The target is the PpiC domain of the chaperone SurA from Baumannia cicadellinicola subsp. Homalodisca coagulata.

Target sequence: ITEVYARHILLRTSVKRNDNQARVQLLNIARKINIGDISFSIVAKQISEDIISSQQGGDLGWNALNAFTPTFRKLLLSLNKGQLSIPVRSSQGWHLIQLQN

Starting nanobody, numbered sequentially along the chain: EVQLLESGGGEVQPGGSLRLSCAASGFTFSDYSMSWYRQAPGKQREWVSHIDTGGNHEYAESVKGRFTISRDNAKNTLYLQMSSLRAEDTAVYYCAKRRKGATVVLPFQYVDVWGQGTLVTVKP

Here is the predicted structure of the unmutated complex.
């Protein structure tokens, strides 16, 4: 069973933040992380709305790949080590996910 | 003490429908996301659907368009309406209470309490 170490940032959708706003905000965050302007961990602590993982820099820990939903499993399989995903929708809102190992 | 009691299982012909209920007690139901899972004979338990406190929901790909999750916070009850049932839907179905703030990305993470399960059998 393949295990991965991953982290994510969640922006929830609401009456104050629609799908486009959340997606665009995560695209901007991804750009800043990719050019080294801000760290994933710091941004996750400041803005991620996954209450549990945000305090750990977005860290989801080690998990079997098949413990993720099908959508996120496919996404993680498509990433290289250290790579950020494009923003991806779930029932909670929009996610930026990074494969760390 | 937290309790989850599933009901509504039974035998059904292919293409049929069933509605599962999960009666919850011992916690403030409206504060928690709730999920359905299932376990077919000889297989690992798999996630089926999730509903958060605001009514947002998500489904496993295998059940999208056929199953509908809902909740009635006044009755402390979680529901799963199943339609267009197929033989591969045969399983024991479990509801589960997850810890506050659990993400949908990892549907087995932070499950506090499982129900006892209700058997759904779709006849060949």
């Amino acid at each position: 069973i393949t295990e991965v170490y991953a982290r994510h940032i969640l922006l929830r959708t609401s009456v104050k933040r629609n799908d486009n706003q959340a997606r665009v905000q995560l695209l901007n965050i991804a750009r800043k992380i990719n050019i080294g302007d801000i760290s994933f961990s710091i941004v996750a602590k400041q803005i991620s709305e996954d209450i549990i993982s945000s305090q750990q820099g977005g860290d989801l820990g080690w998990n079997a790949l098949n413990a993720f939903t099908p959508t996120f499993r496919k996404l993680l399989l498509s990433l290289n080590k250290g790579q950020l995903s494009i923003p991806v929708r779930s029932s909670q809102g929009w996610h930026l996910i990074q494969l760390q190992n | 003490e937290v309790q989850l009691l599933e009901s509504g299982g039974g035998e059904v012909q292919p293409g049929g429908s069933l509605r599962l209920s999960c009666a919850a007690s011992g916690f403030t139901f409206s504060d928690y996301s709730m999920s359905w899972y299932r376990q077919a004979p000889g297989k690992q338990r798999e996630w089926v659907s999730h509903i958060d406190t605001g009514g947002n929901h998500e489904y496993a790909e295998s059940v999208k368009g056929r199953f509908t999750i809902s909740r009635d916070n006044a009755k402390n009850t979680l529901y799963l309406q199943m339609s267009s049932l197929r033989a591969e839907d045969t399983a024991v179905y479990y509801c589960a209470k997850r810890r506050k703030g659990a993400t949908v990305v990892l549907p087995f993470q932070y499950v506090d309490v499982w129900g006892q399960g209700t058997l759904v059998t779709v006849k060949p």

Every structure and effect described here comes from computation rather than measurement.

Problem: What does H57S, in the binder's CDR2 loop, do?

Solution: It is predicted to be neutral. Histidine and serine both only graze the target's Ser91, so there seems to be little to gain or lose. The starting design remains the running best.

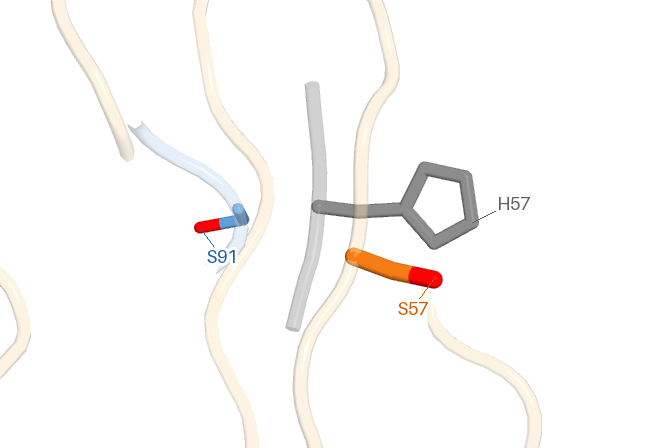
H57S beside target Ser91, with the old side chain gray, the new one orange and the target blue. Throughout, dashed lines are the polar contacts of just the one model drawn; the description keeps to bonds found in a majority of the models.

Problem: How does P107L, in CDR3, fare?

Solution: Predicted binding is far stronger, and this design becomes the running best. Proline rests against target Thr69; leucine also reaches Ala67 and Phe68 and forms a backbone hydrogen bond with Ala67. The backbone NH that proline lacks and a better nonpolar fit may both contribute. Elsewhere, binder Arg99 and Gly101 gain contacts, and His50 replaces Glu58 in bonding to target Ser91.

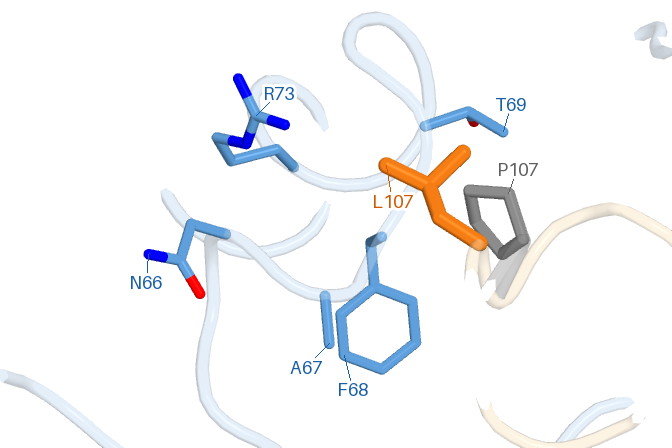
P107L with target Ala67, Phe68 and Thr69.

Problem: What happens when Q109K is added in CDR3?

Solution: The design ranks higher and becomes the running best. Glutamine only brushes target Leu60 and Asn63, whereas lysine hydrogen-bonds to the Leu60 backbone, probably helped by its longer reach.

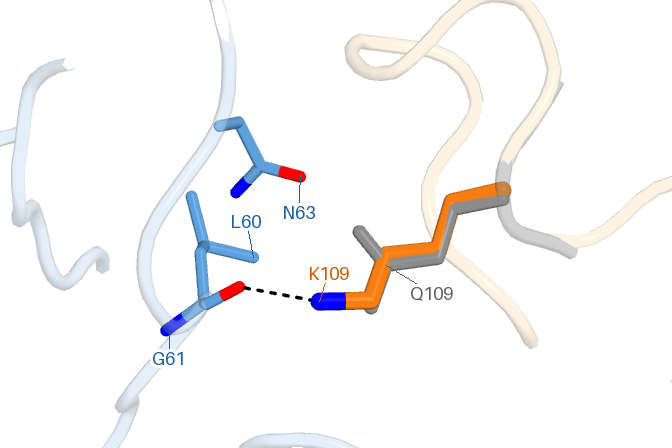
Q109K near target Leu60, Gly61 and Asn63.

Problem: What follows from placing a short, polar side chain in CDR3 with L107N?

Solution: The design ranks far lower. Leucine's hold on target Ala67, Phe68 and Thr69 gives way to a complex that cannot be modelled reliably, so no new contacts can explain the result.

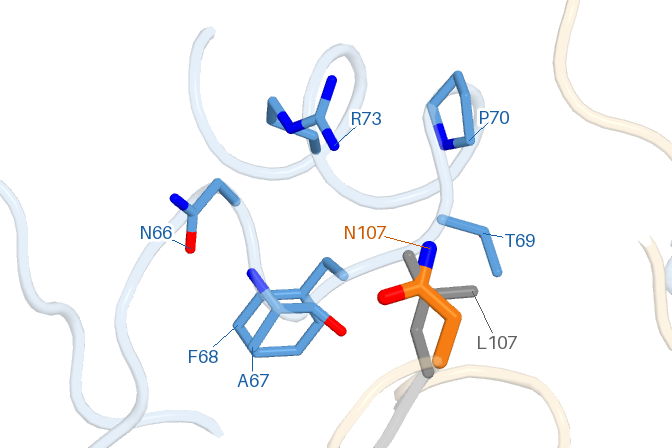
L107N with target Ala67, Phe68 and Thr69.

Problem: How does lengthening a CDR2 acid with D52E play out?

Solution: It is computed to be favorable and joins the running best. Aspartate scarcely reaches target Ser91 and Gln92. Glutamate, longer by a methylene, lies against both and hydrogen-bonds to Ser91, which suggests that reach matters. Binder Glu58 also regains its hold on this target loop.

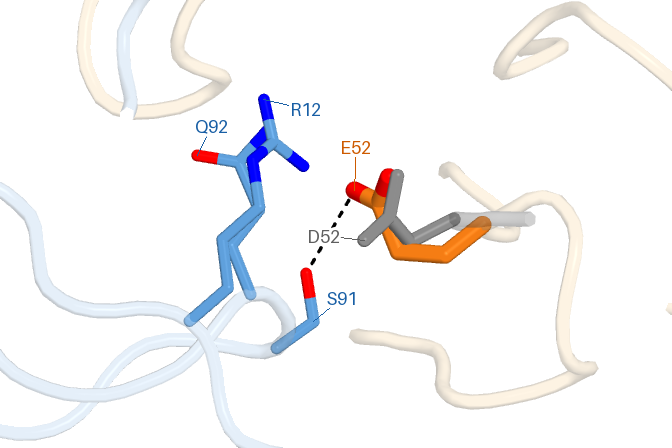
D52E near target Arg12, Ser91 and Gln92.

Problem: What is the effect of V104N in CDR3?

Solution: The modelled interaction is about unchanged, and the running best keeps valine. Either residue sits against target Gln92 and bonds to it through the binder's backbone, which may explain the tolerance despite some lost CDR2 contacts.

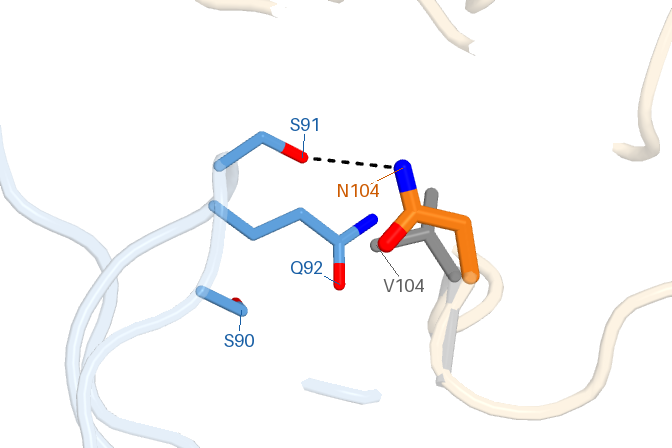
V104N beside target Ser90, Ser91 and Gln92.

Problem: Where does L107A rank?

Solution: It ranks lower than the running best. Alanine keeps the backbone bond to target Ala67 and still touches Thr69, but loses leucine's packing against Ala67 and Phe68. The side chain apparently supplies something the backbone bond cannot.

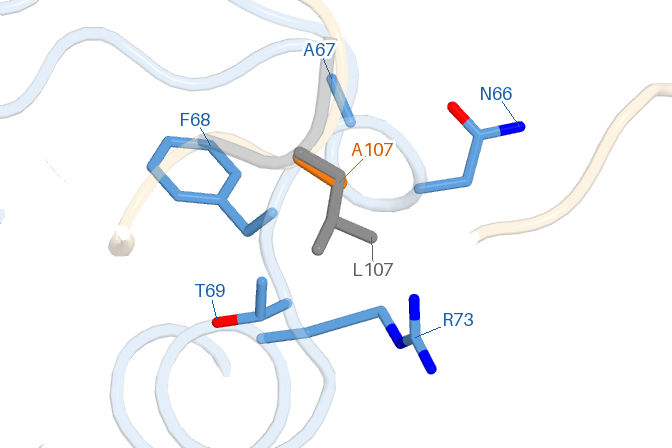
L107A with target Ala67, Phe68 and Thr69.

Problem: T103S removes a methyl group from CDR3. What results?

Solution: Predicted binding is weaker. Threonine fits against target His8 and Asp50 while hydrogen-bonding to Gln92. Serine engages only Asp50, albeit with a new backbone bond. The methyl may both fill space and orient the hydroxyl.

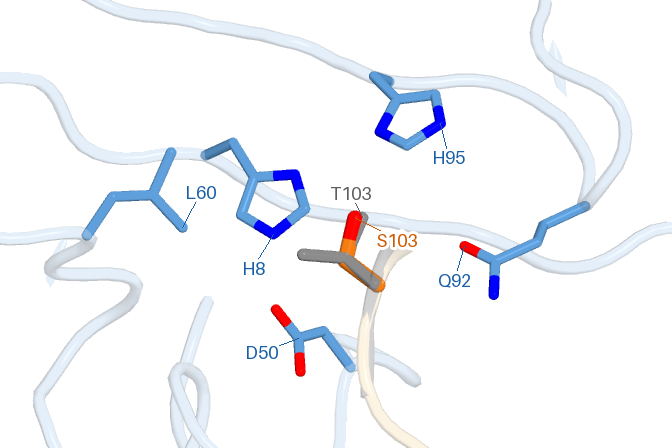
T103S among target His8, Asp50 and Gln92.

Problem: What about A102E, one position earlier?

Solution: It is predicted to be strongly deleterious. Glutamate keeps alanine's contact with target Ile52 and its backbone bond to Gln92, so its own contacts do not explain the drop. Repulsion from nearby target Asp50 is possible, and binder Gly101 also loses its bond to target Arg12.

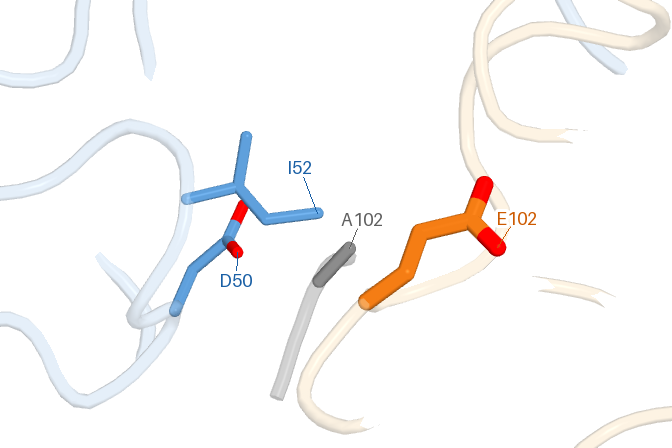
A102E near target Asp50 and Ile52.

Problem: How does the interface respond to L106N in CDR3?

Solution: The modelled interaction gets much weaker. Leucine nestles among target Leu60, Asn63, Ala67 and Phe68, while asparagine offers only a hydrogen bond to Asn63. That seems a poor exchange for covering a largely nonpolar patch.

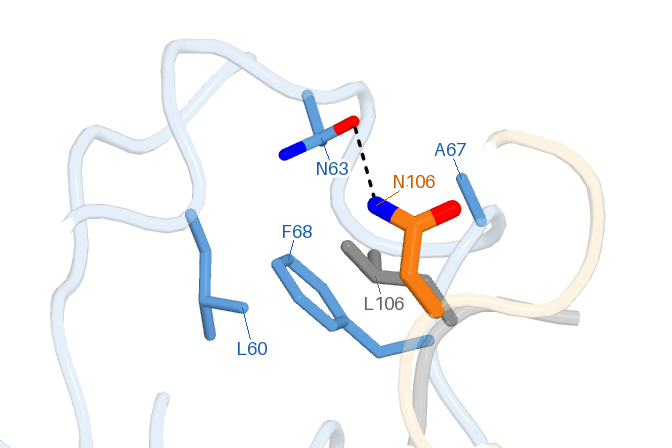
L106N among target Leu60, Asn63, Ala67 and Phe68.

Problem: What does E58H do in CDR2?

Solution: It is computed to be highly unfavorable. Glutamate lies along target Ser90 and Ser91 and bonds to the Ser91 backbone. Histidine still bonds to Ser91 but loses the backbone bond and the Ser90 contact. Binder His50, Glu52 and Asn56 also lose Ser91 contacts, suggesting a wider disturbance of CDR2.

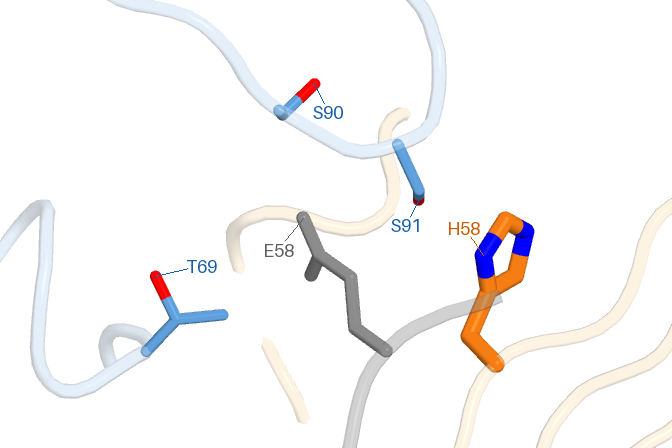
E58H beside target Thr69, Ser90 and Ser91.

Problem: How does L107Q compare with the running best?

Solution: Predicted binding is weaker. Glutamine preserves the backbone bond to target Ala67 and the contacts with Phe68 and Thr69, but no longer fits against Ala67. Its polar amide probably suits this surface less than leucine's branched hydrocarbon does.

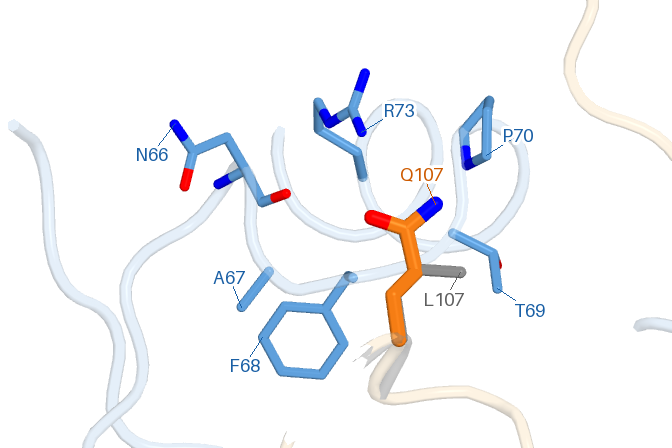
L107Q with target Ala67, Phe68 and Thr69.

Problem: What comes of exchanging one branched residue for another with T103I?

Solution: The design ranks lower. Isoleucine retains threonine's contacts with target His8 and Asp50 but has no hydroxyl to bond with Gln92, and binder Gly101 and Ala102 lose contacts too. Together with serine, this suggests that threonine's shape and hydroxyl both count.

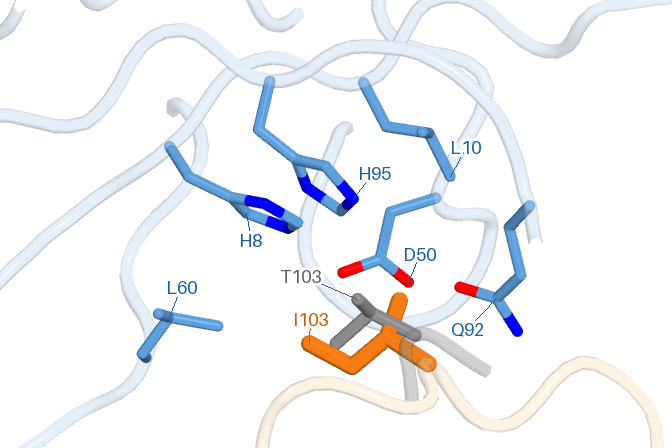
T103I among target His8, Asp50 and Gln92.

Problem: What happens with L107G, which removes the side chain?

Solution: The modelled interaction gets far weaker. Glycine only skims target Ala67, and both leucine's packing and its backbone bond disappear. Since alanine keeps that bond, glycine's extra flexibility may be unsettling the loop.

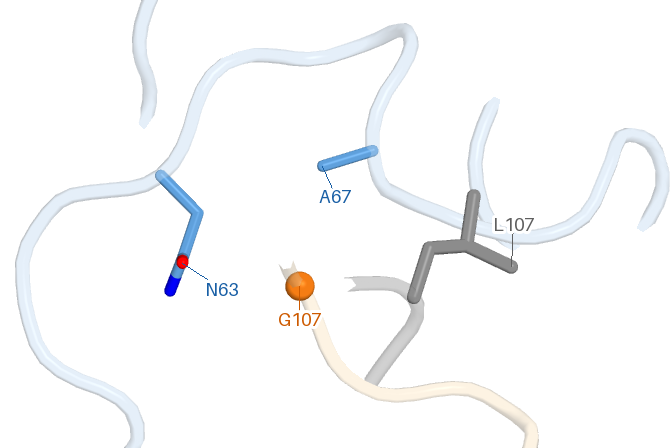
L107G near target Asn63 and Ala67, with the old binder laid onto the new pose.

Problem: And what of a large aromatic ring there, with L107W?

Solution: It is predicted to be strongly deleterious. Tryptophan keeps leucine's contacts, reaches target Pro70 and adds hydrogen bonds to the Ala67 and Phe68 backbone, so local contacts do not explain the outcome. Its bulk may shift the binder, whose His50 and Glu52 lose their bonds to target Ser91, although Glu52 finds other partners.

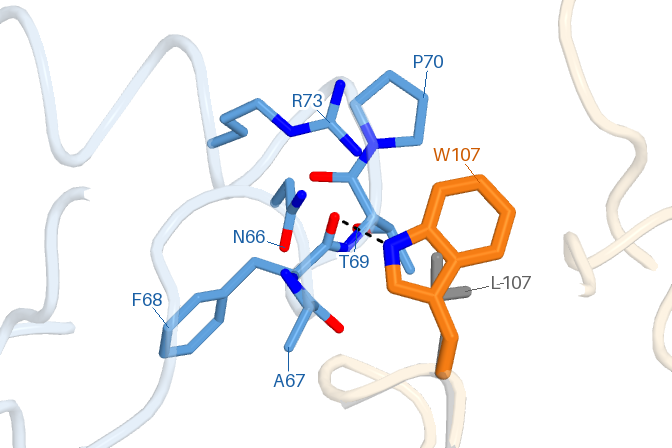
L107W with target Ala67, Phe68, Thr69 and Pro70.

Problem: How does K109V fare?

Solution: This substitution is computed to be unfavorable. Lysine's bond to the target's Leu60 backbone is lost, and valine makes no lasting contact. As with glutamine, the comparison points to the value of a long hydrogen-bond donor.

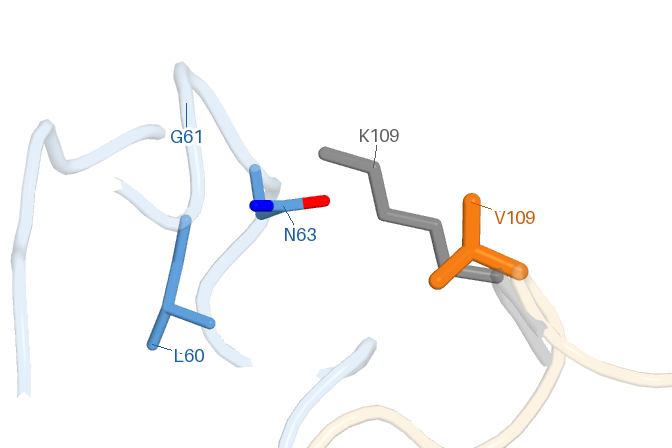
K109V near target Leu60, Gly61 and Asn63.

Problem: What is the effect of E58Y?

Solution: Predicted binding is much weaker. Tyrosine touches target Ser91 and Gln92 but gives up glutamate's Ser90 contact and its bond to the Ser91 backbone, while binder Glu52 loses its grip on that loop. As with histidine, a ring seems unable to stand in for the flexible carboxylate side chain.

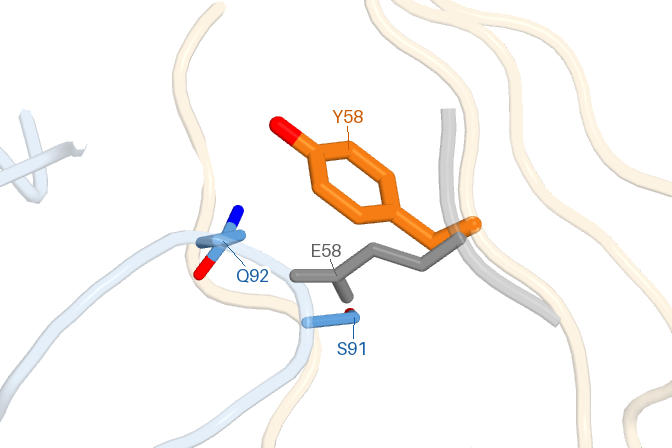
E58Y beside target Ser91 and Gln92, with the old binder laid onto the new pose.

The best design overall is D52E+P107L+Q109K, which ranks far higher than the start and has a confidently predicted interface.

Its sequence: EVQLLESGGGEVQPGGSLRLSCAASGFTFSDYSMSWYRQAPGKQREWVSHIETGGNHEYAESVKGRFTISRDNAKNTLYLQMSSLRAEDTAVYYCAKRRKGATVVLLFKYVDVWGQGTLVTVKP

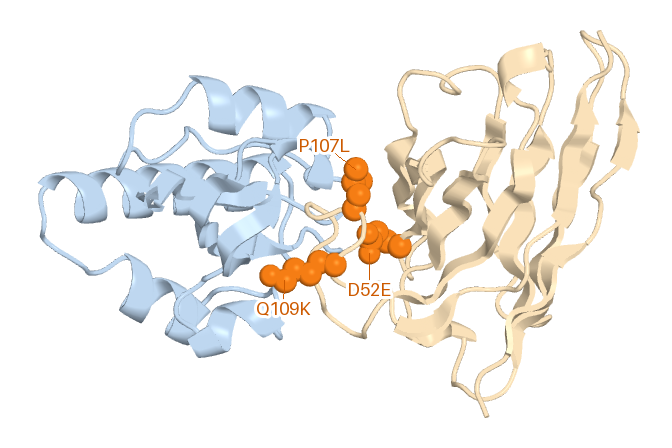
The final complex, with the target pale blue, the binder pale orange and the side chains of D52E+P107L+Q109K as orange spheres.

Against this target, the predictions favor a CDR3 that combines backbone hydrogen bonds with well-fitted nonpolar side chains. Binder Leu106 and Leu107 cover the target surface from Leu60 and Asn63 to Ala67, Phe68 and Thr69, while the backbones of binder Val105 and Leu107 pair with the target's. Binder Thr103 supplies both shape and a hydroxyl for target Gln92, and binder Lys109 reaches the target's Leu60 backbone. In CDR2, the predictions favor glutamates at 52 and 58, which join His50 and Asn56 in a polar network around target Ser91.

Binder positions 57 and 104 tolerate the substitutions tried. The predictions disfavor glutamate at 102, serine or isoleucine at 103, rings at 58, valine at 109 and amides in place of either leucine. At 107 they also disfavor proline and side chains much smaller or larger than leucine, even when the larger one adds contacts.